# Substitutions in a minibinder against 4a-hydroxytetrahydrobiopterin dehydratase

The target is 4a-hydroxytetrahydrobiopterin dehydratase from Gammaproteobacteria.

Target sequence: MDLRTLHCRHRGSDERLDADEARELLAYLDPRWSLTDDAPAITAQITLANFSELMLFLQALAWISHTEDHHPEVCYTYRDCTITYSTHSAGGLTRNDFICAVRVDDLLRQYRETRPSDPA

Starting binder sequence: GGFDEAFKEFLENASEEELEEFEEDLKREYKIMYRILREMGYSKKEARETVKLMKEYFKKNYPNYKFKFLKN

Predicted structure:
């Protein structure tokens, strides 16, 4: 399955994933993503190079969230952030959560591939 | 919120070198967003318009800071 070809849409409890389905979709994501213990959600810890890069990452995340109309919970400090996806209208995880998570993975990959990180 | 306040503090206290680096990062950010939107299936026109809205939002919320590539 290629999550990158899918789009978010409204999903109710009839589209909530069971544990096996969620683990299968988790395998398509970067290892930074894990299932939470206390609620049906996926979460990732992300560290950026500095505060300005965190700010730019969060701005891009906001626009991806807007275009998919599916929004994470975000907690951040200085250059670290925690992103958590769940589908409240479904009472758990849906494909929406994994579709958006793969967009985050793509964004972070693009930063790595296009960033001139070496001093001259 | 705290996010906007922290970013305003950065812009107020950053050196000229830090602002130049941020401007280059911001230019790269918009190119990356264009790529992501195209991969999501948006047309060239739709992706350009979305990036334009991102730039307009930035200028509206941080009007005291004029970056070279955002000037007219």

All structures and effects on binding described here are computed, not measured.

## Variant 1: A6D

A6D is predicted to be very helpful, and this variant becomes the reference, the design on which further substitutions are made. In the binder's first helix, A6 rests against target F51. Aspartate trades that contact for a hydrogen bond to target Y76, which plausibly anchors the helix. Elsewhere, binder F7, R35 and Y42 gain contacts with target Q59, Q110 and H7, respectively.

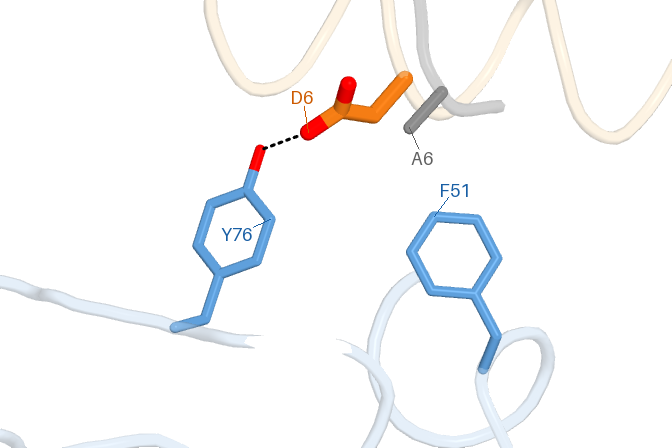
A6D, with the old side chain in gray, the new one in orange, and target F51 and Y76 in blue. Each close-up shows one of several predicted models, with close polar atoms joined by dashes; the text counts only contacts that most of the models share.

## Variant 2: R28I+F58L

This pair is predicted to be very harmful and is dropped. In the reference, R28 on binder helix 2 touches target T114 and lies near the like-charged R115, while F58 on binder helix 3 has no consistent partner. The variant cannot be placed reliably on the target, so its contacts offer no explanation, and either substitution could be responsible.

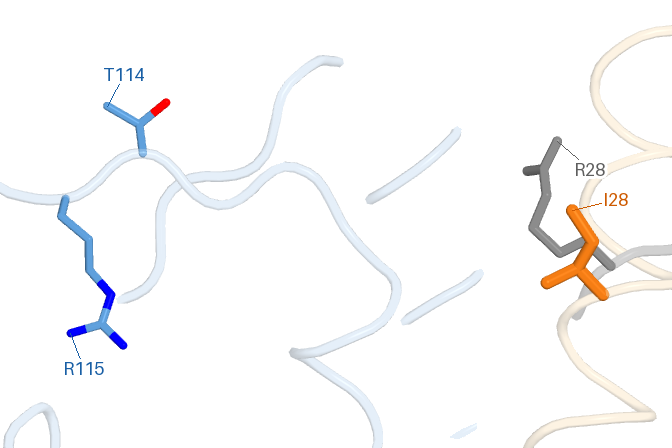
R28I beside target T114 and R115.

## Variant 3: I32V+T50V+M54Y

Together these substitutions are predicted to be strongly harmful, leaving the reference unchanged. Binder I32 lies against target Q110 and Y111. On binder helix 3, M54 meets target W63, and T50 grazes target W63 and T67. A rigid tyrosine might crowd W63, but with three changes and no dependable model of the complex, that remains a guess.

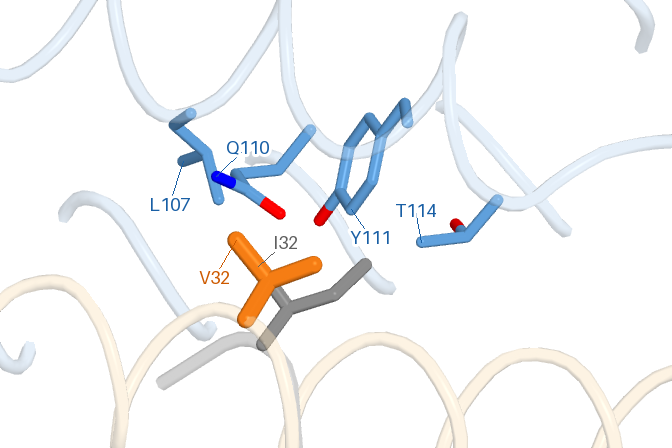
I32V, overlaid on the earlier design's pose, with target L107, Q110, Y111 and T114.

## Variant 4: M40T

M40T is predicted to be harmless, but brings no gain and is not kept. Binder M40, late in helix 2, contacts target E68 and R103 and makes a backbone hydrogen bond to target H7. The shorter threonine loses only the E68 contact, suggesting that methionine's extra reach adds little.

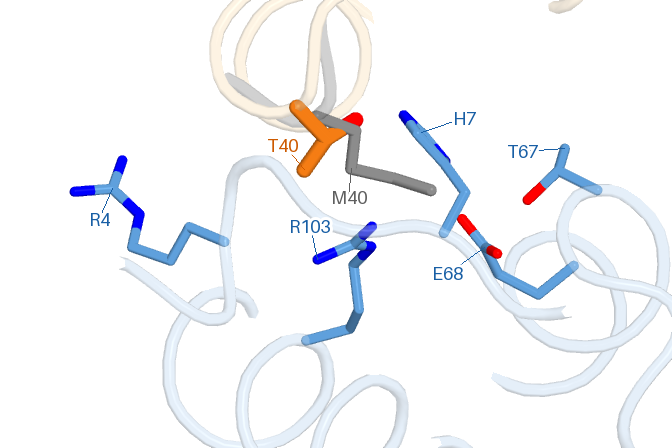
M40T among target H7, T67, E68 and R103.

## Variant 5: F22W

F22W is predicted to be very harmful and is set aside. Binder F22, on helix 2, leans on target L56, whereas the tryptophan variant has no convincing bound arrangement. Both side chains are aromatic and hydrophobic, so the likely difficulty is the size of the double ring.

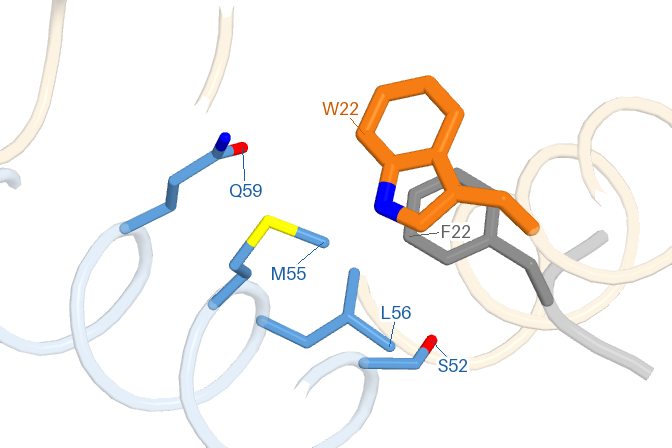
F22W near target S52, M55, L56 and Q59.

## Variant 6: E29F+I32V+I36L

This combination is predicted to be helpful, and all three helix 2 substitutions enter the reference. Binder E29 touches target L56 and hydrogen-bonds to Y111 and the A60 backbone. Phenylalanine gives up those bonds to lie across target L56, Q59 and A60. Binder V32 retains target Q110 and Y111 and adds T114, while binder L36 keeps target D106 and exchanges Q110 for L107.

Nearby, binder E21 and D25 gain hydrogen bonds to target N50 and S52, though binder M40 loses its bond to target H7. Burying a charge is costly, so a neutral ring may suit this largely nonpolar patch better than glutamate does. Still, the gain belongs to the three changes as a group.

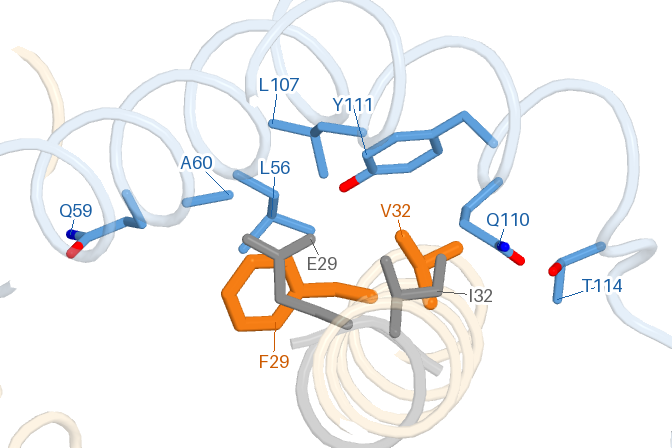
E29F and I32V with target L56, Q59, A60, Q110, Y111 and T114.

## Variant 7: L26M+V32I+E39R

These changes are predicted to be very harmful, and none is retained. Binder position 26 still touches target L56, while isoleucine at 32 loses target T114. Binder E39 has a salt bridge to target R109 and a hydrogen bond to Q110, but sits near the acidic D106. Arginine reverses the arrangement, pairing with D106 while facing the positive R109.

With both charges on the target, a reversal exchanges one repulsion for another. The bond from binder E21 to target N50 also disappears, so the cost may have several sources.

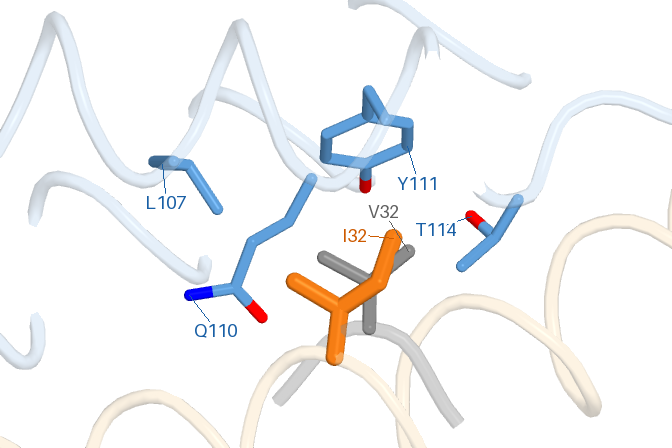
V32I against target L107, Q110, Y111 and T114.

## Variant 8: F7H+D25H+F29W

The reference stays in place, as this trio is predicted to be strongly harmful. Histidine at binder position 7 keeps the contact with target M55 but is more polar than phenylalanine. At binder position 25, histidine removes a like-charge pairing with target E53 and hydrogen-bonds to it instead of S52.

Binder W29 leaves target Q59 and spreads over L56, F57, A60, L107 and Y111. These contacts look attractive and do not explain the outcome: touching more residues need not mean a better fit.

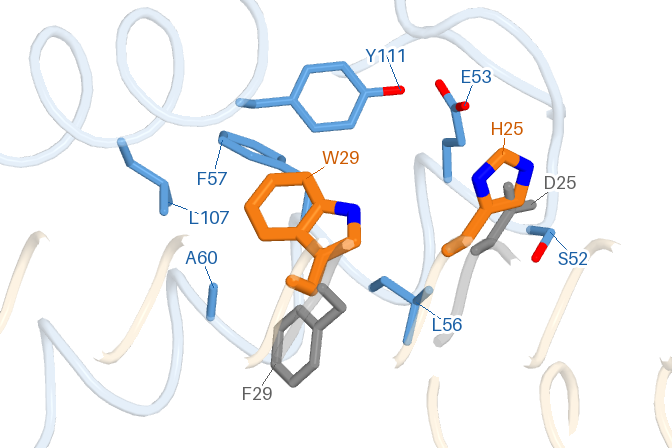
F29W and D25H with target S52, E53, L56, F57, A60, L107 and Y111.

## Variant 9: F22A

F22A is predicted to be helpful and is carried forward. Alanine gives up the ring's contact with target L56 and only brushes S52. Meanwhile, binder F7 gains contacts with both of those target residues.

Alanine is thus favored over phenylalanine, and phenylalanine, in an earlier reference, over tryptophan. This order suggests that bulk at position 22 gets in the way, and that removing it lets helix 1 settle against the target.

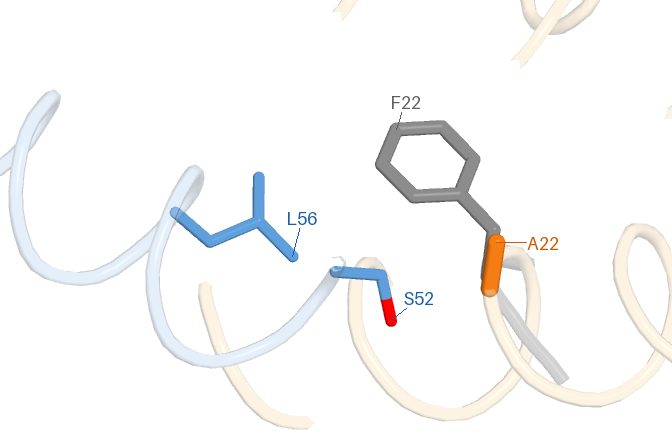
F22A beside target S52 and L56.

## Variant 10: K31E

Reversing this charge on helix 2 is predicted to be harmless, with no real advantage, so the reference keeps K31. Lysine and glutamate both touch target T114, although binder R35 loses its own contact with that residue. The sign of the charge at position 31 seems to matter little.

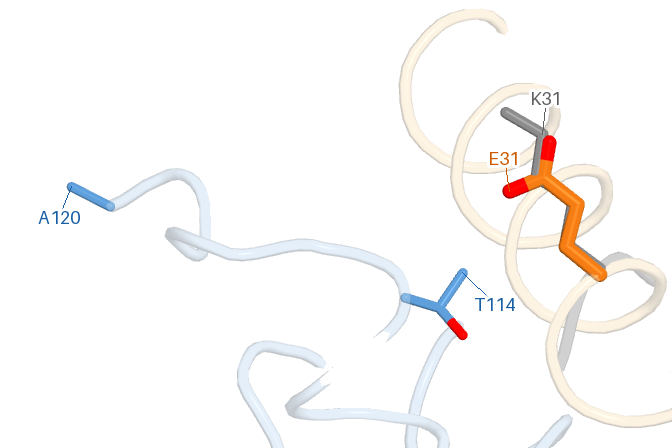
K31E near target T114 and A120.

## Variant 11: F7L+V32M

F7L+V32M is predicted to be very harmful and is discarded. Binder F7 spans target S52, M55 and L56, whereas leucine reaches only M55. Methionine at binder position 32 adds target L107 to valine's contacts, but binder R28 loses its packing against target Y111 and its hydrogen bonds to the Y111 and T114 backbones. Reduced coverage at 7, crowding by the longer side chain at 32, or both could account for the loss.

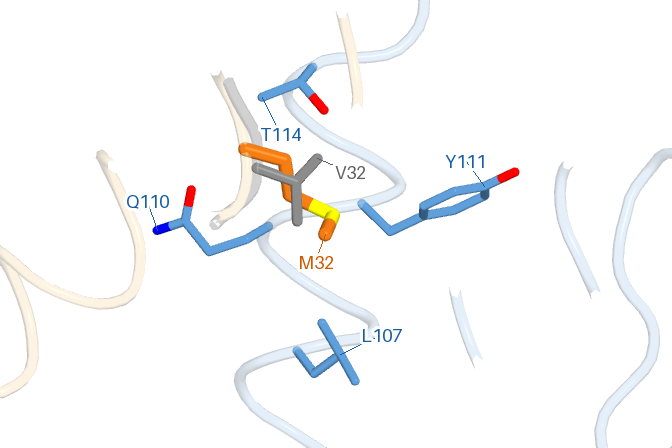
V32M among target L107, Q110, Y111 and T114.

## Variant 12: V32Q+E39S

The two substitutions are predicted to be highly harmful and are not adopted. Binder V32 nestles among target Q110, Y111 and T114, and binder E39 bonds to target R109 and Q110. No trustworthy placement emerges for the variant. Glutamine brings a polar amide to a packing site and serine cannot form a salt bridge, so either may contribute.

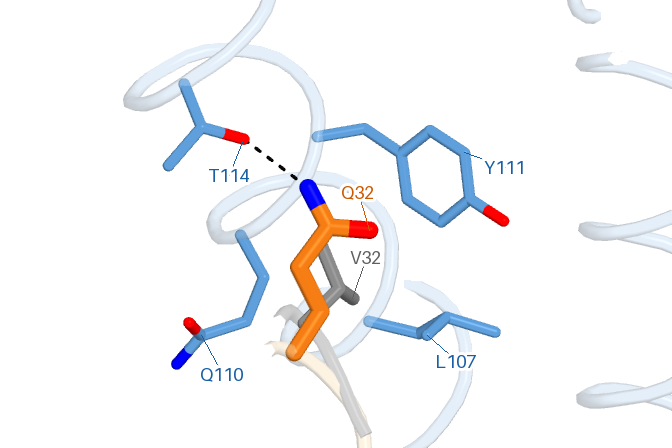
V32Q with target L107, Q110, Y111 and T114.

## Variant 13: F29N

On its own, F29N is predicted to be very harmful, so phenylalanine stays. Asparagine still touches target L56 and forms hydrogen bonds to its backbone and to target Y111, but no longer covers Q59 or A60. This single substitution isolates binder position 29, where new hydrogen bonds apparently cannot replace the broad surface of a ring.

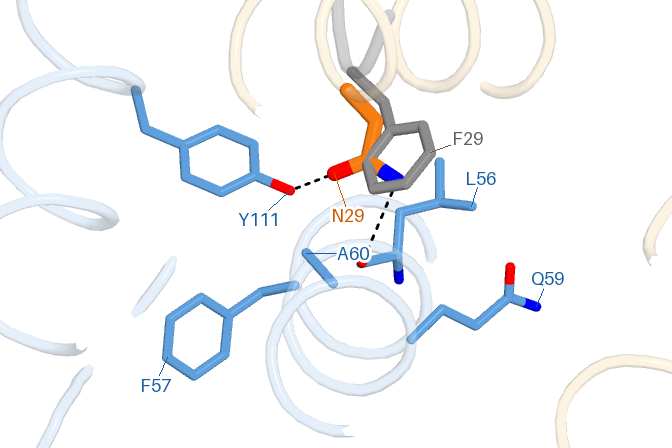
F29N near target L56, Q59, A60 and Y111.

## Variant 14: F29H+V32I

This pair is predicted to be harmless, roughly matching the reference without replacing it. Binder H29 contacts target L56 and A60 and hydrogen-bonds to the L56 backbone, though it loses Q59. Binder I32 touches the same target residues as valine.

Histidine makes the same kind of backbone bond as asparagine but also preserves a flat ring, which may be why it is tolerated. The result also hints that V32I is not the main problem in variant 7.

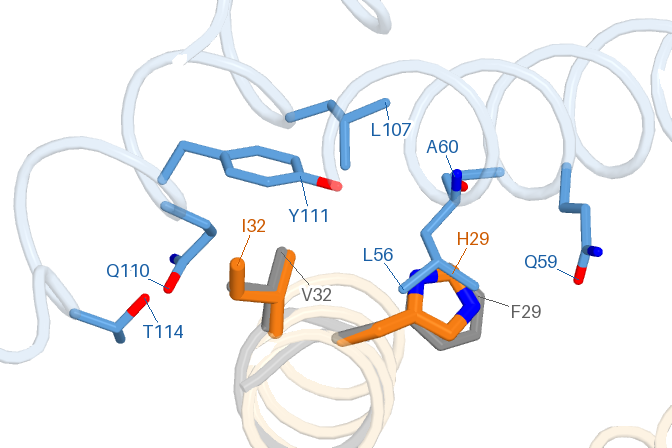
F29H and V32I with target L56, Q59, A60, Q110, Y111 and T114.

## Variant 15: F29L+M33I

These substitutions are predicted to be strongly harmful, and the reference holds. Binder L29 keeps target L56 and A60 but exchanges Q59 for Y111. Binder M33 reaches target A60 and W63, while isoleucine reaches only A60. Binder D25 also loses its hydrogen bond to target S52, although binder R28 gains bonds elsewhere. Both replacements are hydrophobic, so shape probably matters, whether it is the ring at 29 or the long, flexible chain at 33.

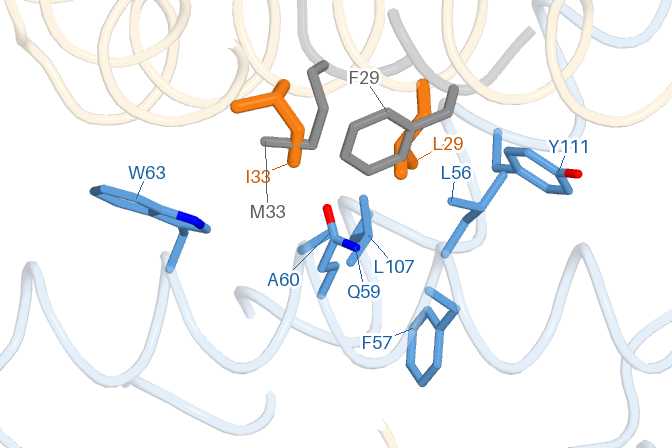
F29L and M33I beside target L56, Q59, A60, W63 and Y111.

## Variant 16: E20K+F58I

E20K+F58I is predicted to be helpful and becomes the reference. Binder position 20, on helix 2, has no persistent target contact with either side chain. On helix 3, binder F58 only skims target L56 and Q59, whereas isoleucine sits against Q59. Binder D25 gains packing with target S52 as binder F7 loses it. A closer fit at 58 is plausible, but an indirect effect of the charge change at 20 cannot be excluded.

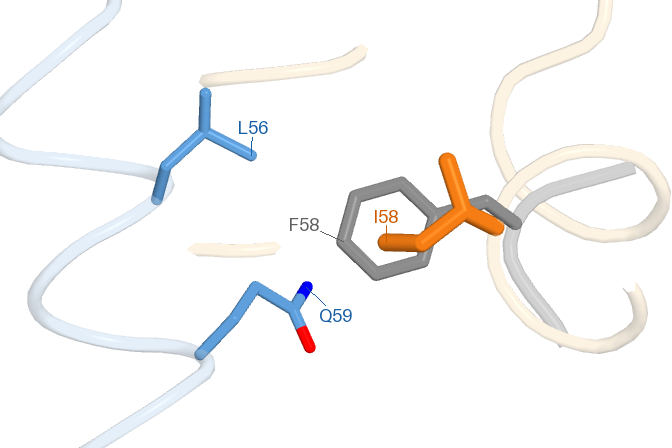
F58I next to target L56 and Q59.

## The resulting design

The best design overall is variant 16, which carries A6D+E20K+F22A+E29F+I32V+I36L+F58I. Its predicted binding is far better than that of the starting binder, and its interface is modelled with confidence.

Final binder sequence: GGFDEDFKEFLENASEEELKEAEEDLKRFYKVMYRLLREMGYSKKEARETVKLMKEYIKKNYPNYKFKFLKN

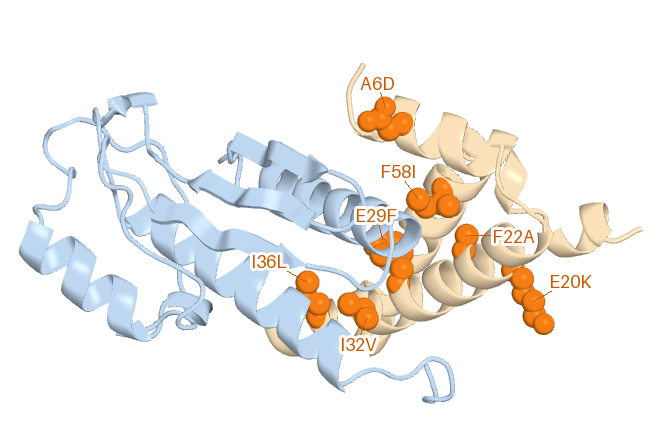
The final complex, with the target in pale blue, the binder in pale orange and side chains that differ from the start as orange spheres.

## What this target wants from a binder

The predictions favor a binder that covers the target's helical surface from M55 to W63 with well-fitted, mostly nonpolar side chains. The clearest preference is at binder position 29, for a single aromatic ring over target L56 and A60. Binder F3 and F7 cover target M55, while binder M33, L37 and M54 gather around target W63. Binder V32 and L36 meet the target helix bearing L107 and Y111, and binder I58 meets target Q59. Support for these other positions comes from modelled contacts or combined substitutions, so it is less direct.

Around this core, the predictions favor specific polar partners, above all aspartate at binder position 6 for target Y76. The model also pairs binder D25 with target S52, binder R28 with target E53 and the Y111 and T114 backbones, and binder E39 with target R109. Binder position 22 is best kept small, while 31 and 40 tolerate the changes tried.

The predictions argue most directly against tryptophan at 22 and asparagine at 29. More tentatively, they discourage replacing binder F7, M33 or E39, or putting a longer side chain such as methionine or glutamine at 32.